# Variants of a minibinder against a Leuconostoc SAP domain-containing protein

The target is a SAP domain-containing protein from Leuconostoc, or possibly one domain of it.

Target sequence: MVRPEFNKSMRIKDFQSYYWYKTELQQICKKHSLPTTGTKAELTAYIVKLLAGVPVSKIEATRKIRRKGTLKAGSITPNTNILASGFSLNNEARAFFKAYYGLSQFSFKKSMAIKMRAIETTQDKKATVQDLIDLYDHPYENLVTNAEEQTYQ

Starting binder, 64 residues: SNVVSDEKIRRLLEKALEENPGMSYTSIVLQVVEYMEENLGVKYDTDEDFSRALQAAYRIIDEL

Co-folded model of the target and the binder:
Amino acid sequence: MVRPEFNKSMRIKDFQSYYWYKTELQQICKKHSLPTTGTKAELTAYIVKLLAGVPVSKIEATRKIRRKGTLKAGSITPNTNILASGFSLNNEARAFFKAYYGLSQFSFKKSMAIKMRAIETTQDKKATVQDLIDLYDHPYENLVTNAEEQTYQ
Amino acid sequence: SNVVSDEKIRRLLEKALEENPGMSYTSIVLQVVEYMEENLGVKYDTDEDFSRALQAAYRIIDEL
């Protein structure tokens, strides 16, 4: 299967008929000064607007707040601000917790994931990794979880 | 318990992102992990089971 190189004169129908990797979509967006972050569907939508003749200045990112670049485990501390840093419960965070607790294996608890969602939905700008450490260290999970569940339905 | 394939997780994430354009990746990932437990019979009997599902969803959403 031969796919032509992307160019600004492509028909939208032809562009949409090919499979594109996310990295390729990002490269196209970068070359044409379009937003480079987002899902494949979002990046594709920006390119489709470009091909439809929408001025680049009118093609704005769908998600205004993006996850920042991936934090490395070595840069994470208990004082790391969750919202400001773009902290998430990914492999780098898992590596941090392994090192913090001196464990060969670390598994996130549901309470930690629920807390992350609560931090984001309430926009708790004060929340730090210490808040997750506190949840992990304390066997009060049922009491805290019940209160949070009642608050959010 | 049935194991949910990466392809099924991908489709769930794509649908959740499409239906919730303003929702963060963190919230999308957790919603899909919860959906799998609640609706697809996935069991998170241990923290490791839960953590493995969460990590798979984070890895896959980065590819979308």

The structures here are computed, so every effect on binding is a prediction rather than a measurement.

## 1. E38D/Q55E

Problem: How would you describe the predicted impact of the binder mutations E38D/Q55E?

Solution: Negative, most likely, so the starting design remains the baseline, the best design so far. Position 38, in the binder's second helix, makes no lasting contact as either residue. Q55, in the third helix, only grazes the target's L89, N90, N91 and F108, while E55 forms a salt bridge with the target's R94. That looks attractive, but a charge may be costly beside hydrophobic L89 and F108. Since the mutations come together, neither can be blamed alone.

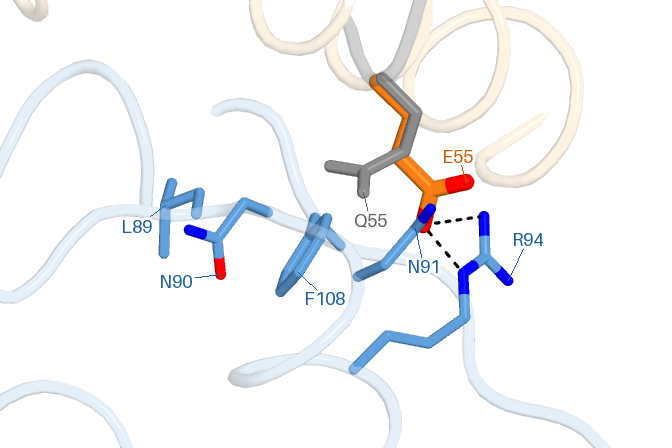
Q55E beside the target's L89, N90, N91, R94 and F108, with the old side chain gray, the new one orange and target residues blue. Here and below, any dashes link polar atoms that lie close in one sampled model; some don't hold up in repeat predictions, and the text doesn't count them.

## 2. I61M

Problem: Claim: the I61M variant is a better predicted binder than the baseline. Agree or disagree?

Solution: Disagree; it is modelled as about equal, and the baseline stands. Neither side chain at this third-helix position holds on to the target, so exchanging one hydrophobic residue for another plausibly matters little. Elsewhere, the binder's L17 and N20 gain backbone hydrogen bonds to the target's R63, with no evident benefit.

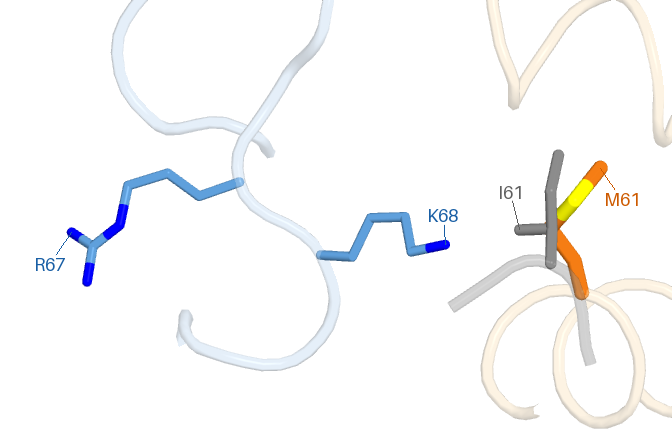
I61M with the target's R67 and K68.

## 3. P21F/L54I

Problem: Will the target be bound less tightly in the model after P21F/L54I?

Solution: Yes, less tightly, and both mutations are dropped. The binder's P21, in the loop after the first helix, has a backbone hydrogen bond to the target's R63; F21 instead rests against the target's A41, E42 and A45. In the third helix, L54 nestles against the target's L89 and F108, whereas I54 only brushes L89 and A113. Isoleucine branches close to the backbone and may fill this hydrophobic patch poorly, though either mutation could be responsible.

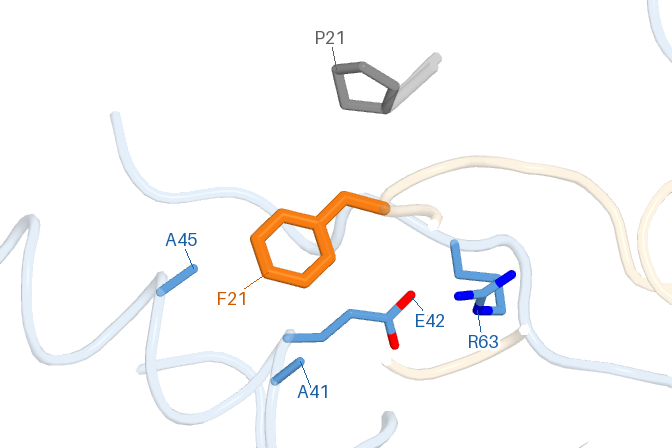
P21F with the target's A41, E42, A45 and R63.

## 4. R10K/L17Q

Problem: Is R10K/L17Q expected to impair binding to the target?

Solution: Yes, predicted binding is impaired, so the baseline is unchanged. Both positions lie in the binder's first helix. Position 10 has no persistent contact before or after, and Q17 leans on the target's T39 just as L17 does. The contacts do not explain the loss.

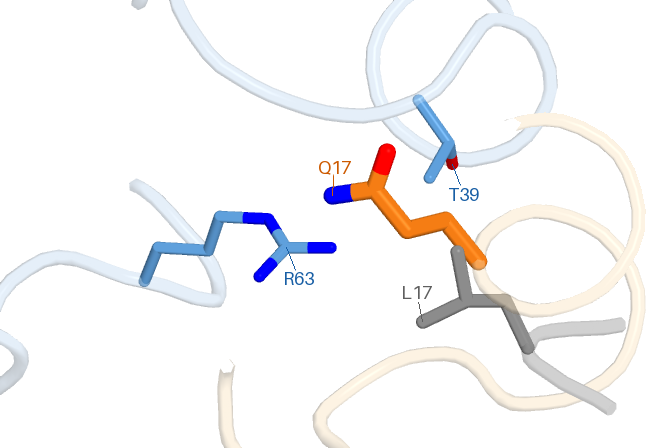
L17Q with the target's T39 and R63.

## 5. P21A

Problem: Does P21A compromise predicted binding relative to the baseline?

Solution: No, it roughly matches the baseline and is not adopted. A21 gives up the backbone hydrogen bond to the target's R63 and keeps only a glancing contact. The binder's L17 and N20 pick up backbone bonds to the same arginine, perhaps compensating. Proline seems dispensable in this loop.

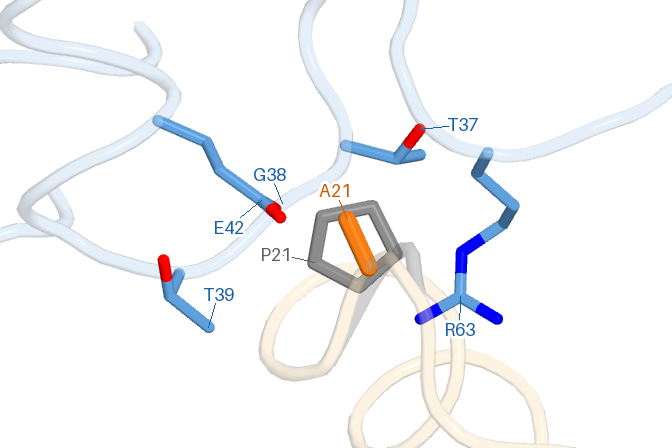
P21A, with the old binder laid onto the new pose, near the target's T37, G38, T39, E42 and R63.

## 6. Y58E

Problem: Is Y58E likely to strengthen binding in the model?

Solution: No, it is probably neutral, and Y58 stays. In the binder's third helix, Y58 lies against the target's loop residues S88 and L89; E58 lies against L89 and N90. The binder's Q55 also gains a hydrogen bond to the target's N91. This partly polar surface apparently accepts either a ring or an acid.

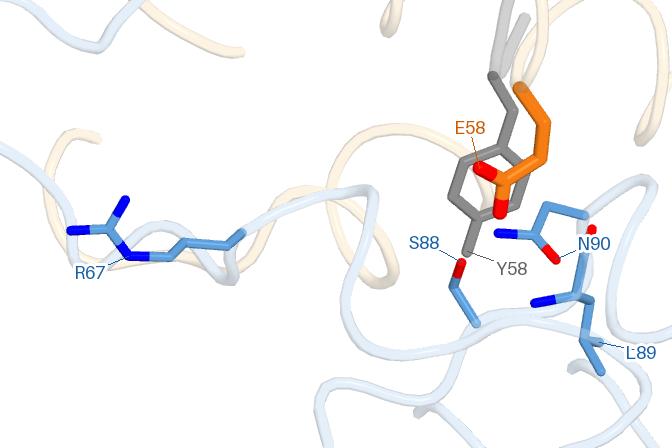
Y58E with the target's R67, S88, L89 and N90.

## 7. S24I

Problem: How would you describe the computed impact of S24I on binding?

Solution: Negative, most likely, and the mutation is discarded. S24, just before the binder's second helix, hydrogen-bonds to the target's E120. I24 touches E120 and T121 but has no hydroxyl to offer, so the acid probably loses a useful partner. Farther away, the binder's Y44 and L54 lose contact with the target's K110 and F108, respectively.

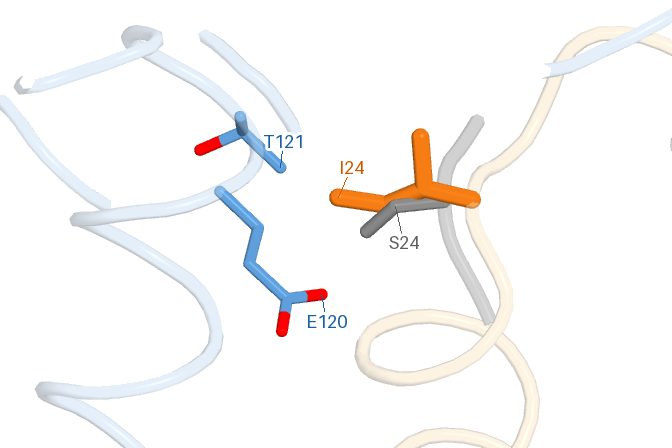
S24I with the target's E120 and T121.

## 8. Q55L

Problem: Claim: the Q55L variant is predicted to bind better than the baseline. Agree or disagree?

Solution: Agree, it binds better in the model and becomes the new baseline. Where the binder's Q55 only skims the surface, L55 settles against the target's N90, N91, R94 and F108. Leucine suits a helix and can cover a phenyl ring and the carbon portions of polar side chains. Together with variant 1, this suggests that snug nonpolar contact is worth more here than a salt bridge.

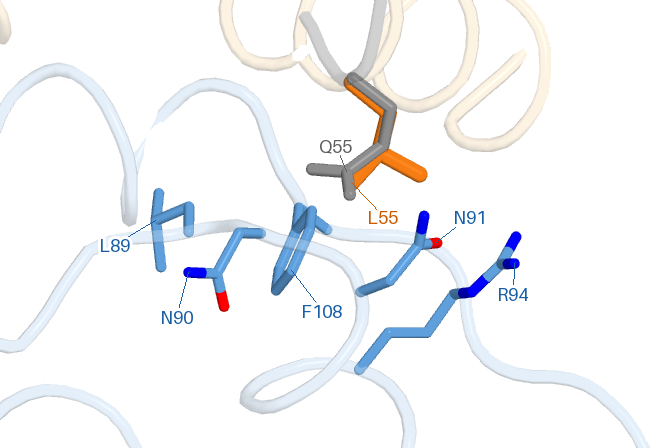
Q55L with the target's L89, N90, N91, R94 and F108.

## 9. E48P/L54I

Problem: Is the target expected to be bound less tightly after E48P/L54I?

Solution: Yes, far less tightly by prediction, and the Q55L baseline holds. Beforehand, the binder's E48 grazes the target's S107, and L54 meets L89 and F108. The variant cannot be placed reliably, so its contacts are unknown. Proline may disturb the third helix, and I54 has now appeared in two weaker variants, but neither mutation is tested alone.

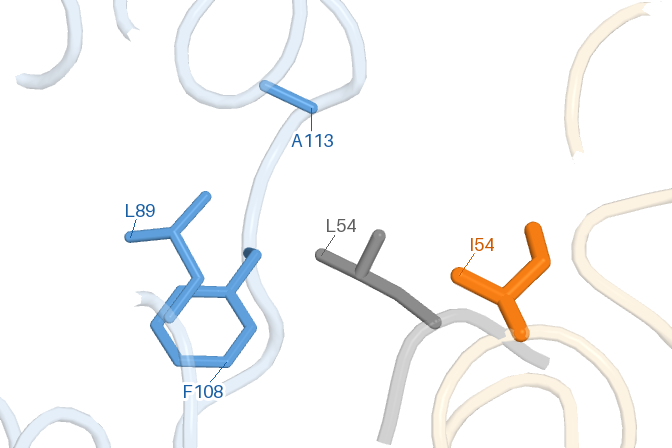
L54I, with the variant laid onto the earlier design's pose, beside the target's L89, F108 and A113.

## 10. F50Y

Problem: Does F50Y impair the binder's modelled hold on the target?

Solution: Yes, predicted binding suffers, so F50 is retained. Both rings, projecting from the third helix, sit against the target's K109, K110 and A113, but the binder's D47 loses a salt bridge to K109 in the variant. The added hydroxyl may fit poorly among an alanine and the carbon chains of lysines, unsettling the neighbouring charge pair.

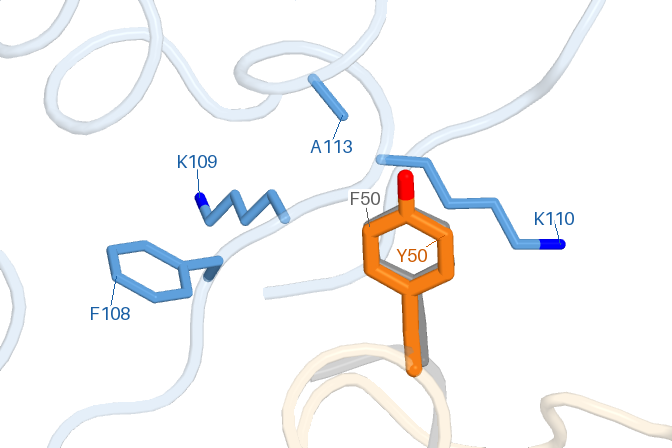
F50Y with the target's F108, K109, K110 and A113.

## 11. E37D

Problem: Is E37D predicted to compromise binding relative to the baseline?

Solution: Yes, it compromises it in the model and is not kept. E37, late in the binder's second helix, forms a salt bridge with the target's K110, whereas D37 makes no sustained contact. Aspartate has the same charge but is one carbon shorter, and probably cannot reach the lysine in this pose.

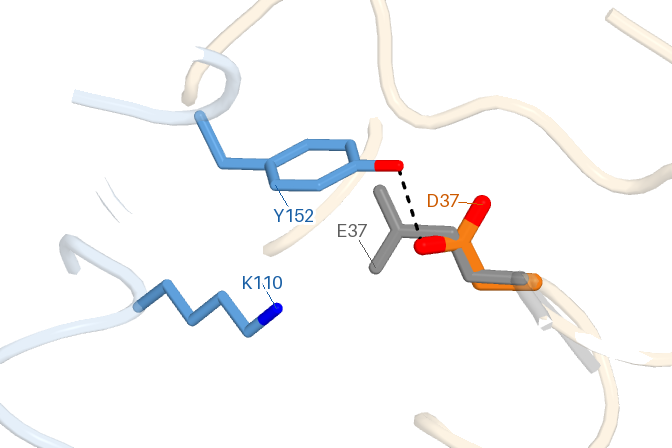
E37D with the target's K110 and Y152.

## 12. S27E

Problem: Is S27E likely to strengthen predicted binding?

Solution: Yes, likely, and it joins Q55L in the baseline. S27, in the binder's second helix, hydrogen-bonds to the target's E120. E27 instead lies along the target's R117 and forms a salt bridge with it. A longer side chain that supplies both contact surface and opposite charge seems to outweigh the lost serine bond, as well as the loss of a backbone bond between the binder's L64 and the target's K22.

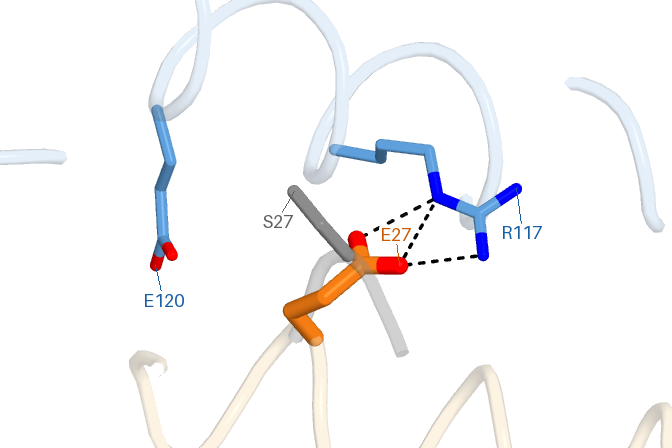
S27E with the target's R117 and E120.

## 13. E18M/L55F

Problem: How would you describe the modelled impact of E18M/L55F on binding?

Solution: Strongly negative, most likely, and neither mutation is carried forward. Position 18, in the binder's first helix, has no stable contact either way. L55 touches the target's N90, N91 and F108 in this baseline, and F55 adds R94. However, the binder's S51 loses its side-on contact with F108, and N20 its backbone bond to the target's R63. The larger ring may crowd the site, though E18M could also contribute.

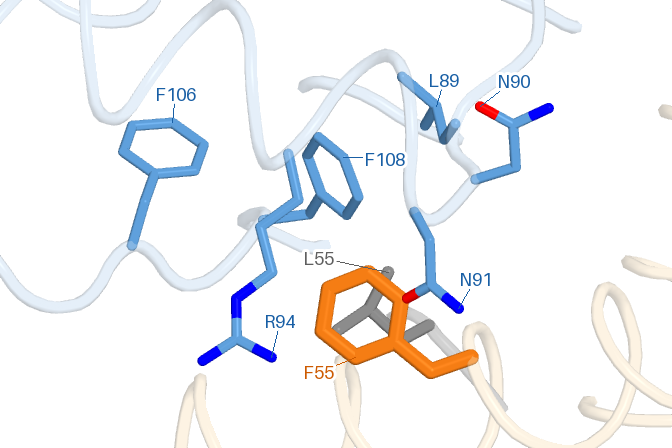
L55F with the target's L89, N90, N91, R94, F106 and F108.

## 14. L30F/S51R

Problem: Claim: the L30F/S51R variant is a better computed binder than the baseline. Agree or disagree?

Solution: Disagree; it is predicted to bind far worse and is set aside. In the baseline, L30 of the second helix rests on the target's A113 and R117. S51 of the third fits against the target's S107 and F108 and hydrogen-bonds to the F108 backbone. No dependable arrangement emerges for the variant. Both mutations add bulk at close contacts, and R51 would bring positive charge near the target's K109 and K110, so either could be disruptive.

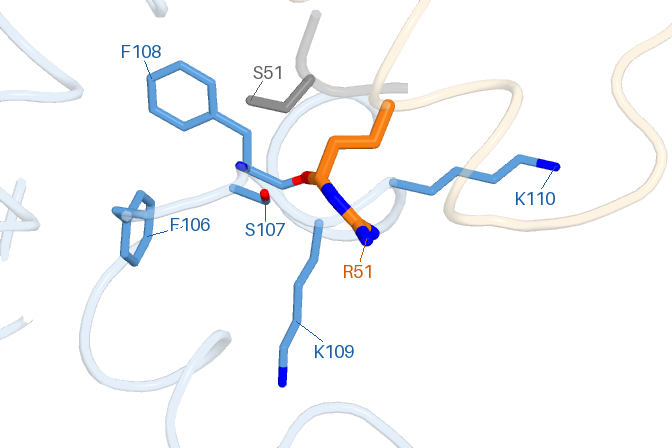
S51R with the target's F106, S107, F108, K109 and K110.

## 15. Y25R/D62S

Problem: Will the target be bound less tightly, by prediction, after Y25R/D62S?

Solution: Yes, much less tightly in the model, leaving the baseline as it is. Y25, at the start of the binder's second helix, lies against the target's R66 and R67; R25 instead puts a positive charge near the target's R63. In the third helix, D62 has a salt bridge to R67, while S62 finds no lasting partner. Both mutations make the binder more positive beside an arginine-rich loop, a plausible shared cause.

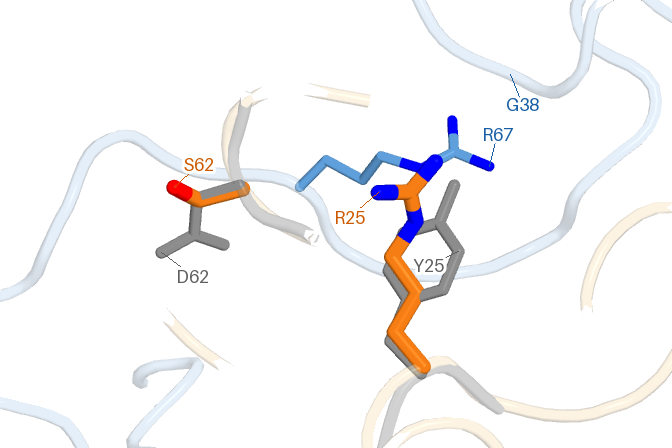
Y25R/D62S, with the old binder laid onto the new pose, near the target's G38 and R67.

## 16. L54W/D62E

Problem: Does L54W/D62E impair predicted binding to the target?

Solution: No, it improves it in the model, and both mutations enter the baseline. The binder's W54 keeps leucine's contacts with the target's L89 and F108, extends to A113 and hydrogen-bonds to the L89 backbone. Tryptophan offers a broad hydrophobic face with a hydrogen-bond donor, which seems to suit this patch. E62 trades the R67 salt bridge for contact with the target's K68 and a hydrogen bond to N90.

The pose also shifts. The binder's L17, T26 and L30 gain contact with the target's R63, R117 and I114, respectively, while its Y58 leaves L89 and the salt bridges from its E34 to R117 and E37 to K110 disappear. The credit belongs to the pair of mutations.

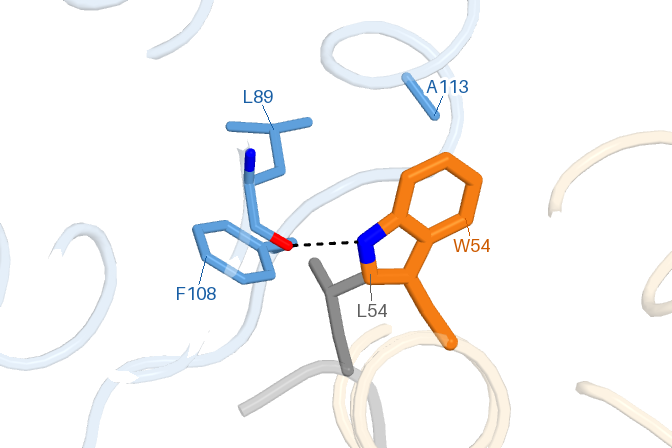
L54W with the target's L89, F108 and A113.

## 17. D47M

Problem: Does D47M compromise computed binding relative to the baseline?

Solution: Yes, severely in the model, so D47 stays. This acid, early in the binder's third helix, lies against the target's K109 and forms a salt bridge with it. The variant has no trustworthy placement on the target. Methionine cannot pair with the lysine's charge, and aspartate may also help stabilize the start of its own helix.

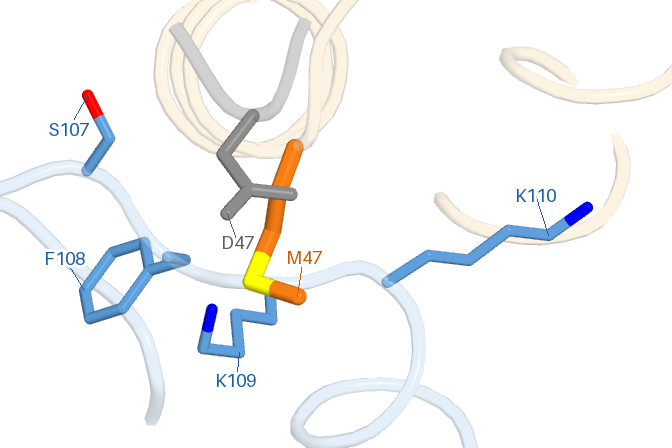
D47M, with the variant laid onto the earlier design's pose, beside the target's S107, F108, K109 and K110.

## What this target wants from a binder

The best design is variant 16, carrying S27E/L54W/Q55L/D62E. It is predicted to bind far better than the starting design, and its interface is modelled with confidence.

Final sequence: SNVVSDEKIRRLLEKALEENPGMSYTEIVLQVVEYMEENLGVKYDTDEDFSRAWLAAYRIIEEL

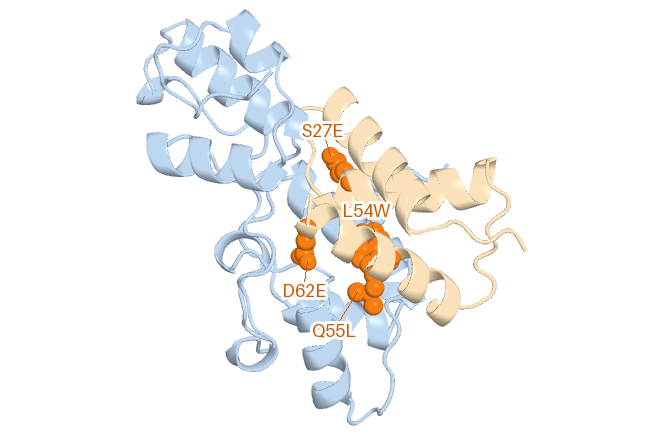
The whole final complex, with the target pale blue, the binder pale orange and side chains that differ from the start as orange spheres.

The predictions favor a fitted hydrophobic centre. The binder's L30, F50, W54 and L55 cover the target's L89, F108, A113 and I114 and the neighbouring polar side chains. Unsubstituted phenylalanine is preferred at 50 and leucine at 55, while tryptophan at 54 does well in company with E62.

Around that centre, they favor small hydrogen-bonding residues, with the binder's S24 and T26 at the target's E120 and S51 at the F108 backbone. They also favor acids facing basic residues: the binder's D47 at K109, E27 along R117 and E62 by K68. The target's K110 pairs with the binder's E37 before the pose shifts and with E34 afterward. Along the target's arginine-rich loop, the binder's Y25 and the backbones of L17, N20 and M23 hold R63. Positions 21, 58 and 61 tolerate at least one alternative.

The models argue against isoleucine at 24, tyrosine at 50, shortening the acid at 37 and removing the charge at 47. With less certainty, because the mutations come in pairs, they also discourage isoleucine at 54, glutamate or phenylalanine at 55, extra bulk at 30 or 51, proline in the third helix and added positive charge facing this basic surface.